Mutants of an antibody Fv against a Propionibacteriales isomerase

The target was (4S)-4-hydroxy-5-phosphonooxypentane-2,3-dione isomerase from Propionibacteriales.

Target sequence: MITTVCNVHVTDNGIEAFRAASLANAEASRNEPGVTRFDLLQQVDDPTRFILYEEYVDEAATQAHKTTPHYLTWREAVAELMATPRVTYSFGDKL

Starting Fv, numbered sequentially along each chain: VH: QVELVQSGAEVKKPGESLKISCKGSGYNFTSFDLGWVRQAPGKGLEWMGIIIIILDDTRYSPSFQGQVTISADKSISTAYLQWSSLKASDTAMYYCATGDDDRGALEYWGQGTLVTVSS VL: DIALTQPASVSGSPGQSITISCTGTSSTGKKLKFVSWYQQHPGKAPKLMIYDAKFRASGVSNRFSGSKSGNTASLTISGLQAEDEADYYCSSLLAWKFSFVFGGGTKLTVL

The two are predicted to dock like this:
């Protein structure tokens, strides 16, 4: 099992567009056979900051996700909304 | 640190086969996709194609579809670029390159393999 | 498909700023997206300088900056130094990670 935590910082004007695009991607991603969890979290005291919290059955599933039409649509939609580069951390099995 | 080490220079004749290699170290080889870039002498960079290594899923630039084979052997962290029949126009420097999926860019490059095809 | 056009050459003096352009054209309406810039010294592999139009790669001097407006991306080098003399390539992705396209390259001369 692979868990990924993607840290996102969007521009002030990008908040609503990022939220909308990421909710659509999350809904479609939950239908992928290799995806066991896909959540969008927004920071309470800074609305420009989000986390994508994702769980996959294995490493191959993480790469299969990045080939899907809904991921490719999301990637294009959010590219110009980033205030800073995204940072993703990958973790193995839960302890 | 990420390192890509390519096989040595090749001198070939038209019609010969060739397989050149790119060995990755200092990272999880299956976590990054690996691409090949051609540069003919005195010319610019040309995208050839990419392999999604863990999926064994290869995508080619239209200009190179059917001209070369891209492959990888995960057990030895090595990618390959292969010709079944070289042409003089295949004379070029060939680079392998990889990078973090989040960036959509070729952050790490091999040193290049010079392939010379002449009769 | 999208084609990327760069000037063949640009020049500047030490300490000056220069800008290299990269303009995308497409018969199918594709837009210039996911722009990267690479520096290549003679006999060396390319080095990533800028990704996603505006973010510097690790270890790249803040003298290098990137921007994009419409279908034109720009690489700006401030405080020119002799070691900046190199070829510079822009790239774009037609589809995420599967279809890179490179510009023809720009030779930067530092006088």
């Amino acid at each position: 099992m692979i868990t990924t935590v993607c840290n996102v910082h969007v521009t002030d004007n990008g908040i609503e567009a990022f939220r909308a695009a990421s909710l659509a991607n999350a809904e479609a991603s939950r239908n992928e056979p290799g995806v066991t969890r896909f959540d969008l979290l927004q920071q309470v005291d800074d609305p420009t900051r989000f986390i994508l919290y994702e769980e996959y059955v294995d490493e191959a599933a993480t790469q299969a996700h990045k080939t899907t039409p809904h991921y490719l649509t999301w990637r294009e939609a959010v590219a110009e909304l980033m205030a800073t580069p995204r940072v993703t951390y990958s973790f193995g099995d839960k302890l | 640190q990420v390192e890509l080490v390519q096989s040595g220079a090749e001198v070939k004749k038209p019609g010969e086969s060739l397989k050149i290699s790119c060995k990755g170290s200092g990272y999880n080889f299956t976590s990054f996709d690996l691409g090949w870039v051609r540069q003919a002498p005195g010319k610019g960079l040309e995208w050839m194609g990419i392999i999604i290594i863990i999926l064994d899923d290869t995508r080619y630039s239209p200009s190179f579809q059917g001209q070369v084979t891209i492959s990888a052997d995960k057990s030895i962290s090595t990618a390959y670029l292969q010709w079944s029949s070289l042409k003089a126009s295949d004379t070029a420097m060939y680079y392998c390159a990889t990078g973090d999926d989040d960036r959509g860019a070729l952050e790490y490059w091999g040193q290049g393999t010079l392939v010379t095809v002449s009769s | 498909d999208i084609a990327l056009t760069q000037p063949a050459s640009v020049s500047g003096s030490p300490g000056q700023s220069i800008t290299i352009s990269c303009t995308g054209t497409s018969s199918t309406g594709k837009k210039l997206k996911f722009v990267s810039w690479y520096q290549q010294h003679p006999g060396k592999a390319p080095k990533l300088m800028i990704y996603d139009a505006k973010f510097r790669a690790s270890g790249v001097s803040n003298r290098f900056s990137g921007s994009k407006s419409g279908n034109t991306a720009s690489l700006t080098i401030s405080g020119l130094q002799a070691e900046d003399e190199a070829d510079y390539y822009c790239s774009s992705l037609l589809a995420w990670k599967f279809s890179f396209v490179f510009g023809g390259g720009t030779k930067l001369t530092v006088l």

All structures and effects described here came from computational prediction rather than measurement, and real binding may differ.

The first mutant carried light-chain F55V in CDR-L2, where the phenylalanine lay against the target loop of M82, A83, T84 and P85. Where this mutation was made, predicted affinity dropped sharply, and the starting design remained the running best. The mutant could not be placed reliably on the target, which suggested that valine was too small to cover the loop as the ring had.

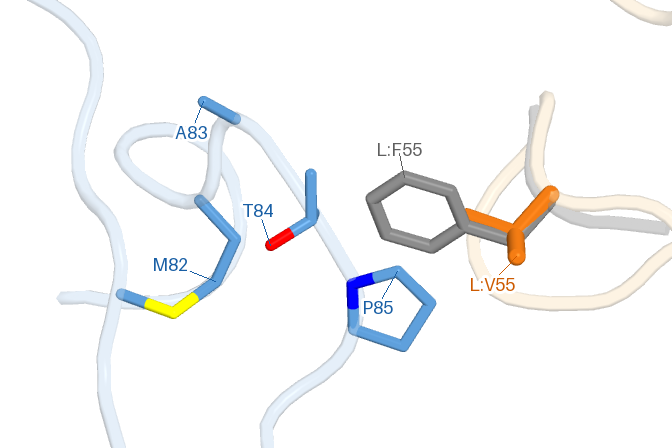
Light-chain F55V overlaid on the earlier pose, with the old side chain in gray, the new one in orange and target M82, A83, T84 and P85 in blue. In every panel, a dashed line is a polar contact in that particular model; the discussion ignores those that don't recur across predictions.

Heavy-chain S31A removed the hydroxyl from a CDR-H1 serine that hydrogen-bonded to target E59 through both side chain and backbone. The mutation severely compromised predicted affinity and was not kept. No dependable binding pose emerged, possibly because alanine could not supply the side-chain bond to the carboxylate.

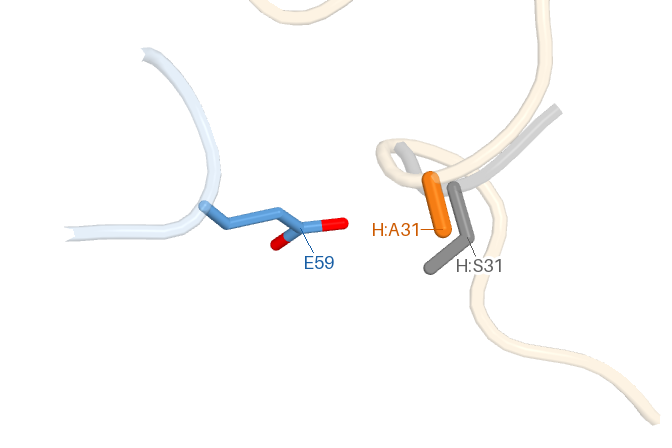
Heavy-chain S31A overlaid on the earlier pose, with target E59.

Light-chain K33R changed a CDR-L1 lysine that rested against target E76 and formed a salt bridge with it. The result was likely a poorer binder than the running best and was set aside. Arginine kept both interactions, and light-chain K97 gained contact with target K66, so the contacts did not explain the loss.

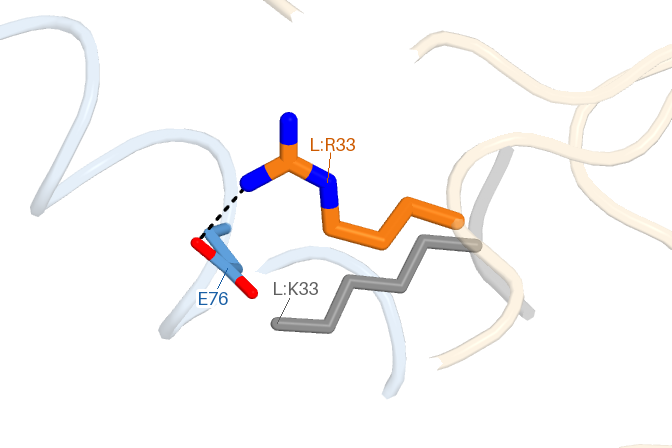
Light-chain K33R beside target E76.

Light-chain F55T put a small polar residue in place of the ring covering target M82 through P85. The computed verdict was strongly detrimental, and phenylalanine stayed. As with valine, the pose was uncertain, consistent with a short, branched side chain being unable to span this loop.

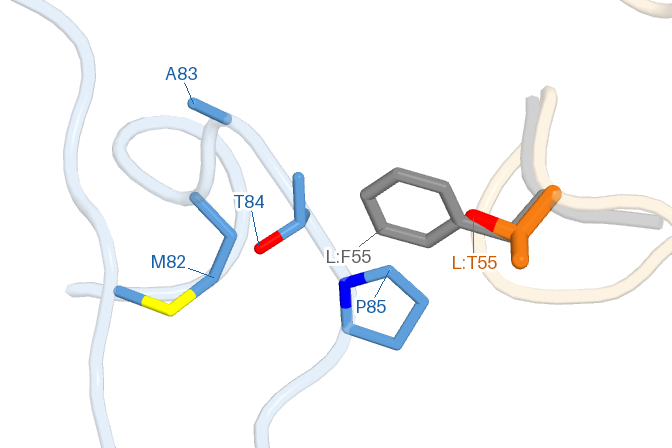
Light-chain F55T overlaid on the earlier pose, with target M82 through P85.

Light-chain Y51V shortened a framework residue that leaned on target P85. Neither the running best nor the mutant was predicted to be the better binder, so tyrosine stayed. Valine made no lasting target contact, while heavy-chain D102 gained a salt bridge to target K66. The tyrosine's contact appeared dispensable.

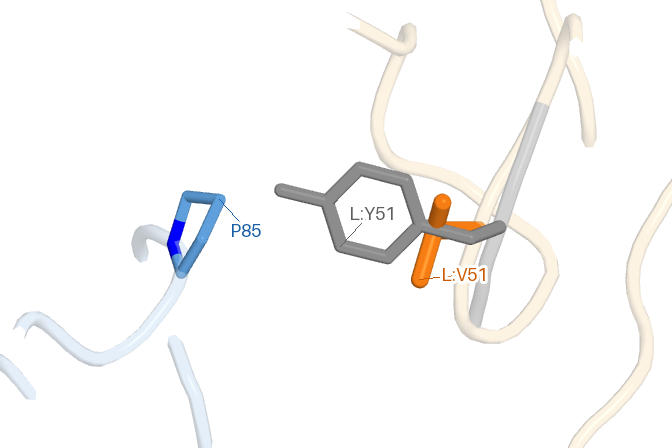
Light-chain Y51V with target P85.

Light-chain Y51W placed a larger ring at the same position beside target P85. With it introduced, modelled affinity fell, and the mutation was dropped. Tryptophan still touched P85, but light-chain F55 lost contact with target M82 and A83. The extra bulk may have disturbed this more important neighbour.

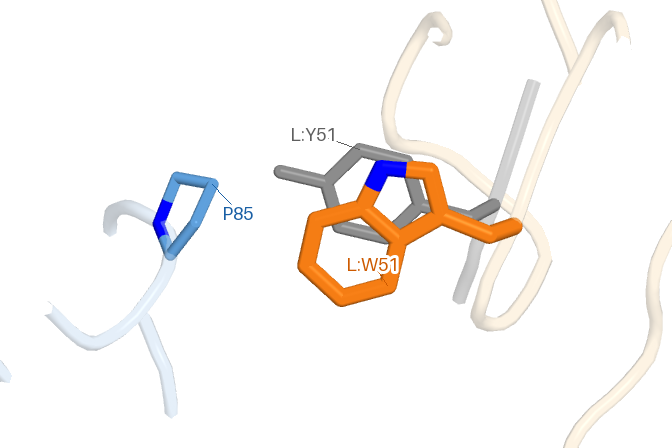
Light-chain Y51W with target P85.

Heavy-chain N28Y replaced a CDR-H1 asparagine that only grazed target E59. Predicted affinity was preserved, and the running best was unchanged. Tyrosine found no consistent partner on the target, so its added surface probably went unused.

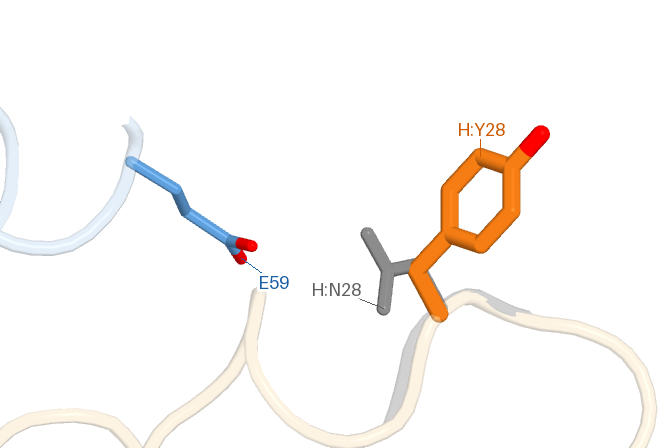
Heavy-chain N28Y with target E59.

Light-chain K33L removed the charge from the lysine paired with target E76. The mutation boosted predicted affinity, and this mutant became the running best. Leucine gave up the salt bridge and lay against both E76 and E80. Heavy-chain D101 exchanged its hydrogen bond to target Q63 for one from its backbone to target R75, and heavy-chain D102 gained a salt bridge to target R86. Packing along the glutamates' aliphatic portions may have suited this spot better than either long cation, though the CDR-H3 changes could also have contributed.

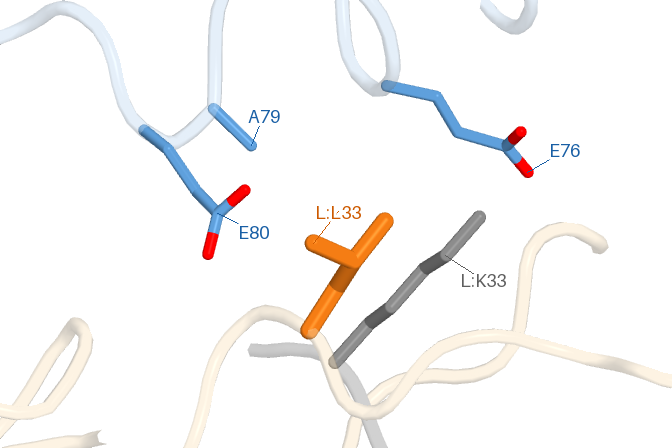
Light-chain K33L with target E76, A79 and E80.

Heavy-chain G104S added a side chain in CDR-H3, where glycine had scarcely reached target R75. This was predicted to be a better binder than the running best and was carried forward alongside light-chain K33L. Serine hydrogen-bonded to R75, and this new polar contact was the likely source of the gain.

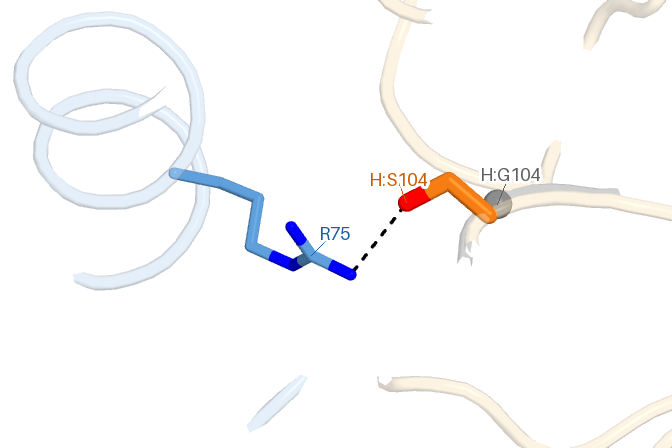
Heavy-chain G104S beside target R75.

Heavy-chain I54V trimmed a CDR-H2 residue seated against target E59, A60 and Q63. The computed verdict was inconsequential, and isoleucine stayed. Valine reached the same helix residues, suggesting that the extra carbon added little.

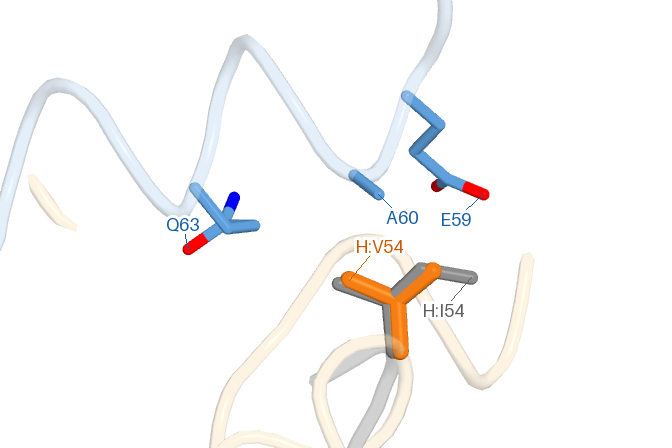
Heavy-chain I54V with target E59, A60 and Q63.

Light-chain Y51T exchanged the framework ring on target P85 for a small polar side chain. Between mutant and running best, the prediction favored neither, and tyrosine was retained. Threonine had no stable target contact. Light-chain W96 shifted from target Y71 toward P69 and T73, heavy-chain D101 lost its packing against target K66, and heavy-chain D102 lost its bond to the target T88 backbone. As with valine, the ring seemed unnecessary.

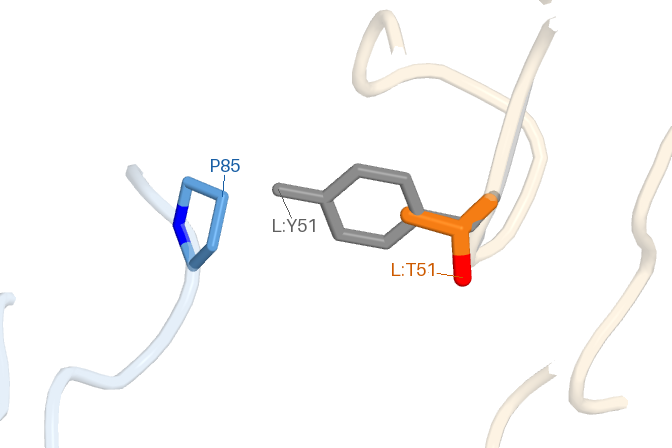
Light-chain Y51T with target P85.

Light-chain F98V shrank a CDR-L3 residue that touched target T67 and L72 in the running best. With it introduced, expected affinity held steady, and it was not adopted. Valine did not maintain those contacts, and heavy-chain D102 lost its salt bridge to target R86, implying that neither the ring nor that bridge was essential.

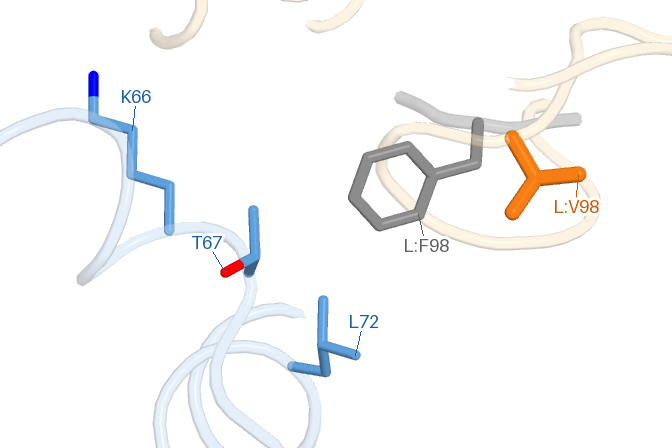
Light-chain F98V with target K66, T67 and L72.

Light-chain L94F enlarged a CDR-L3 residue at the fringe of target E76. Predicted affinity was unchanged by the swap, so leucine stayed. Phenylalanine remained just as peripheral, and the loss of the hydrogen bond from light-chain K97 to target Q63 carried no apparent cost.

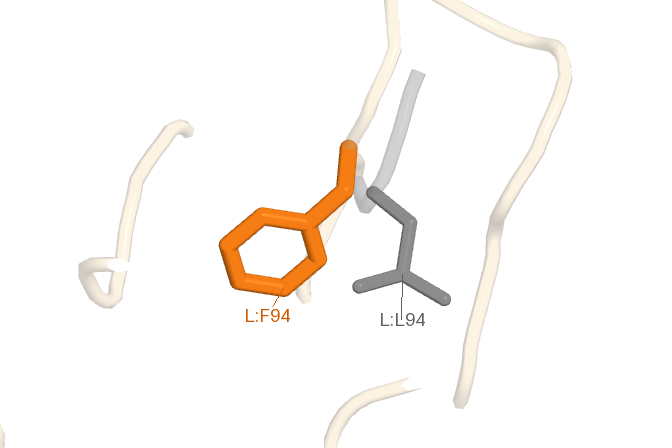
Light-chain L94F, with no target residue near enough to be drawn.

Light-chain F98M substituted a flexible chain for the ring against target T67 and L72. The mutation spared modelled affinity but was not kept. Methionine only brushed target R75, while heavy-chain I54 lost contact with target E59 and light-chain F34 with target E76. Position 98 again appeared to contribute little.

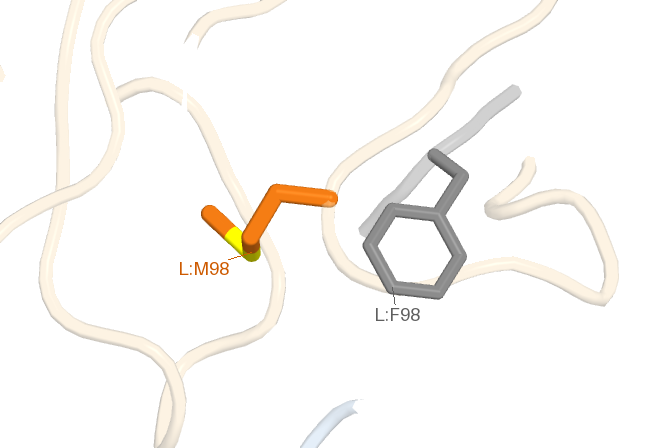
Light-chain F98M, with the old binder overlaid on the new pose and no target residue near enough to be drawn.

Light-chain F55Y added a hydroxyl to the ring on target M82 through P85. The mutant was predicted to bind more poorly than the running best and was discarded. Tyrosine hydrogen-bonded to the A83 backbone but packed against only T84 and P85. Heavy-chain D102 also lost its salt bridge to target R86, and light-chain F34 its contact with target E76. Accommodating the hydroxyl probably cost more in fit than the new bond returned.

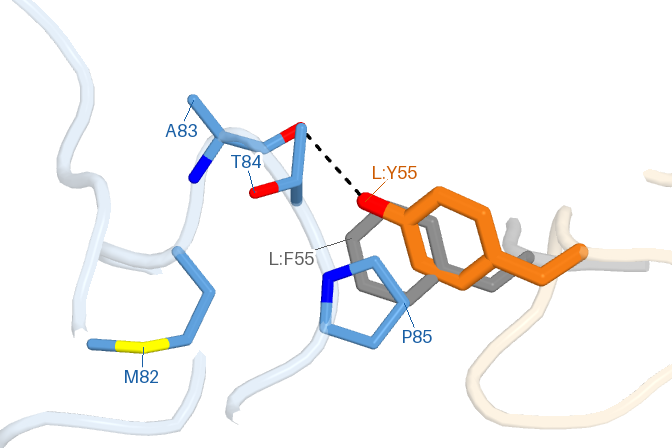
Light-chain F55Y with target M82 through P85.

Heavy-chain D33P replaced a CDR-H1 aspartate that made only glancing contact with target Q63. The computed verdict was beneficial, and the mutant became the running best. Proline was equally marginal against Q63. Light-chain W96 moved from target Y71 and R75 to P69 and T73, and light-chain K97 lost its bond to Q63. These contacts did not clearly explain the gain. Proline may have stiffened the loop, or removing the charge may have helped.

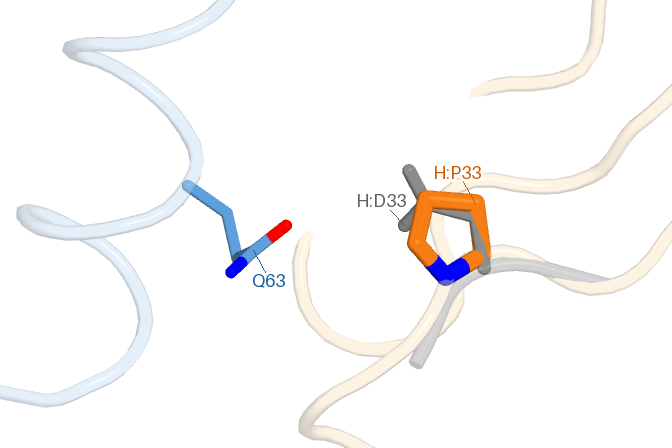
Heavy-chain D33P with target Q63.

Light-chain A95P altered a CDR-L3 alanine that sat loosely near target L72, R75 and E76. Neither this mutant nor the running best came out ahead in predicted binding, and alanine stayed. Proline settled against R75, apparently too small an addition to matter.

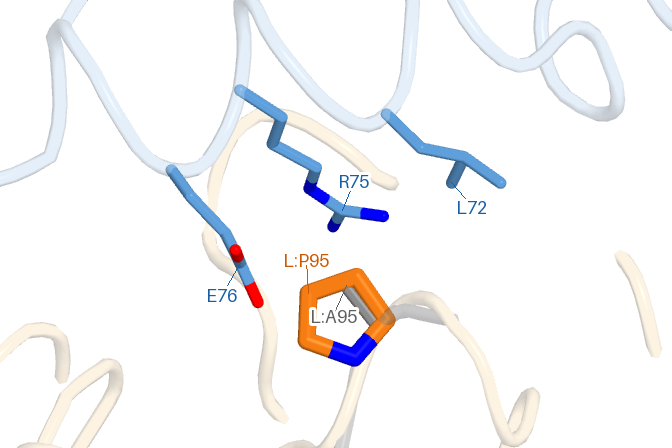
Light-chain A95P with target L72, R75 and E76.

The best design overall combined light-chain K33L with heavy-chain D33P/G104S and was predicted to bind far better than the start, with a confidently modelled interface.

Final sequence: VH: QVELVQSGAEVKKPGESLKISCKGSGYNFTSFPLGWVRQAPGKGLEWMGIIIIILDDTRYSPSFQGQVTISADKSISTAYLQWSSLKASDTAMYYCATGDDDRSALEYWGQGTLVTVSS VL: DIALTQPASVSGSPGQSITISCTGTSSTGKKLLFVSWYQQHPGKAPKLMIYDAKFRASGVSNRFSGSKSGNTASLTISGLQAEDEADYYCSSLLAWKFSFVFGGGTKLTVL

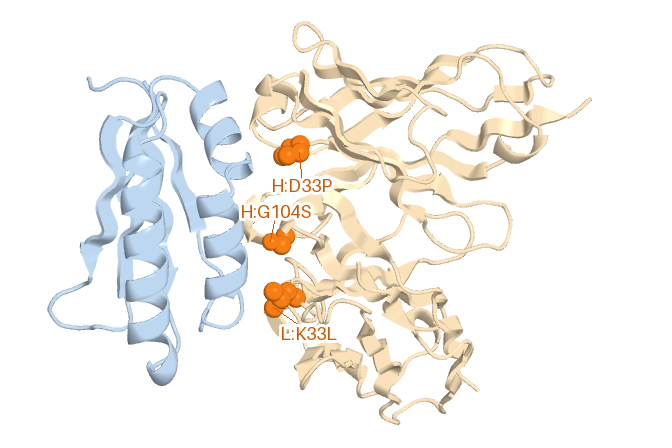
The whole final complex, with the target in pale blue, the binder in pale orange and side chains that differ from the start as orange spheres.

Against this target, the predictions favored phenylalanine at light-chain 55 over the target loop around A83 to P85, and serine over alanine at heavy-chain 31. In the final model, however, the hydrogen bonds to target E59 came from heavy-chain N28 and T30, so the serine's role may have been partly indirect. They also favored leucine at light-chain 33 against target E76, A79 and E80, a small hydrogen-bonding serine at heavy-chain 104 facing target R75, and proline at heavy-chain 33. Heavy-chain D101 and D102 paired with target K66 and R86, and light-chain K31 and K68 with target E80, while light-chain F34 and W96 lay along the target helix around E76. None of these last residues was tested by mutation.

The predictions were indifferent to the mutations tried at heavy-chain 28 and 54 and light-chain 94, 95 and 98, and to valine or threonine at light-chain 51. They argued against shrinking or hydroxylating light-chain F55, removing the hydroxyl of heavy-chain S31, placing tryptophan at light-chain 51, or using a long cationic side chain at light-chain 33, even though it offered a salt bridge.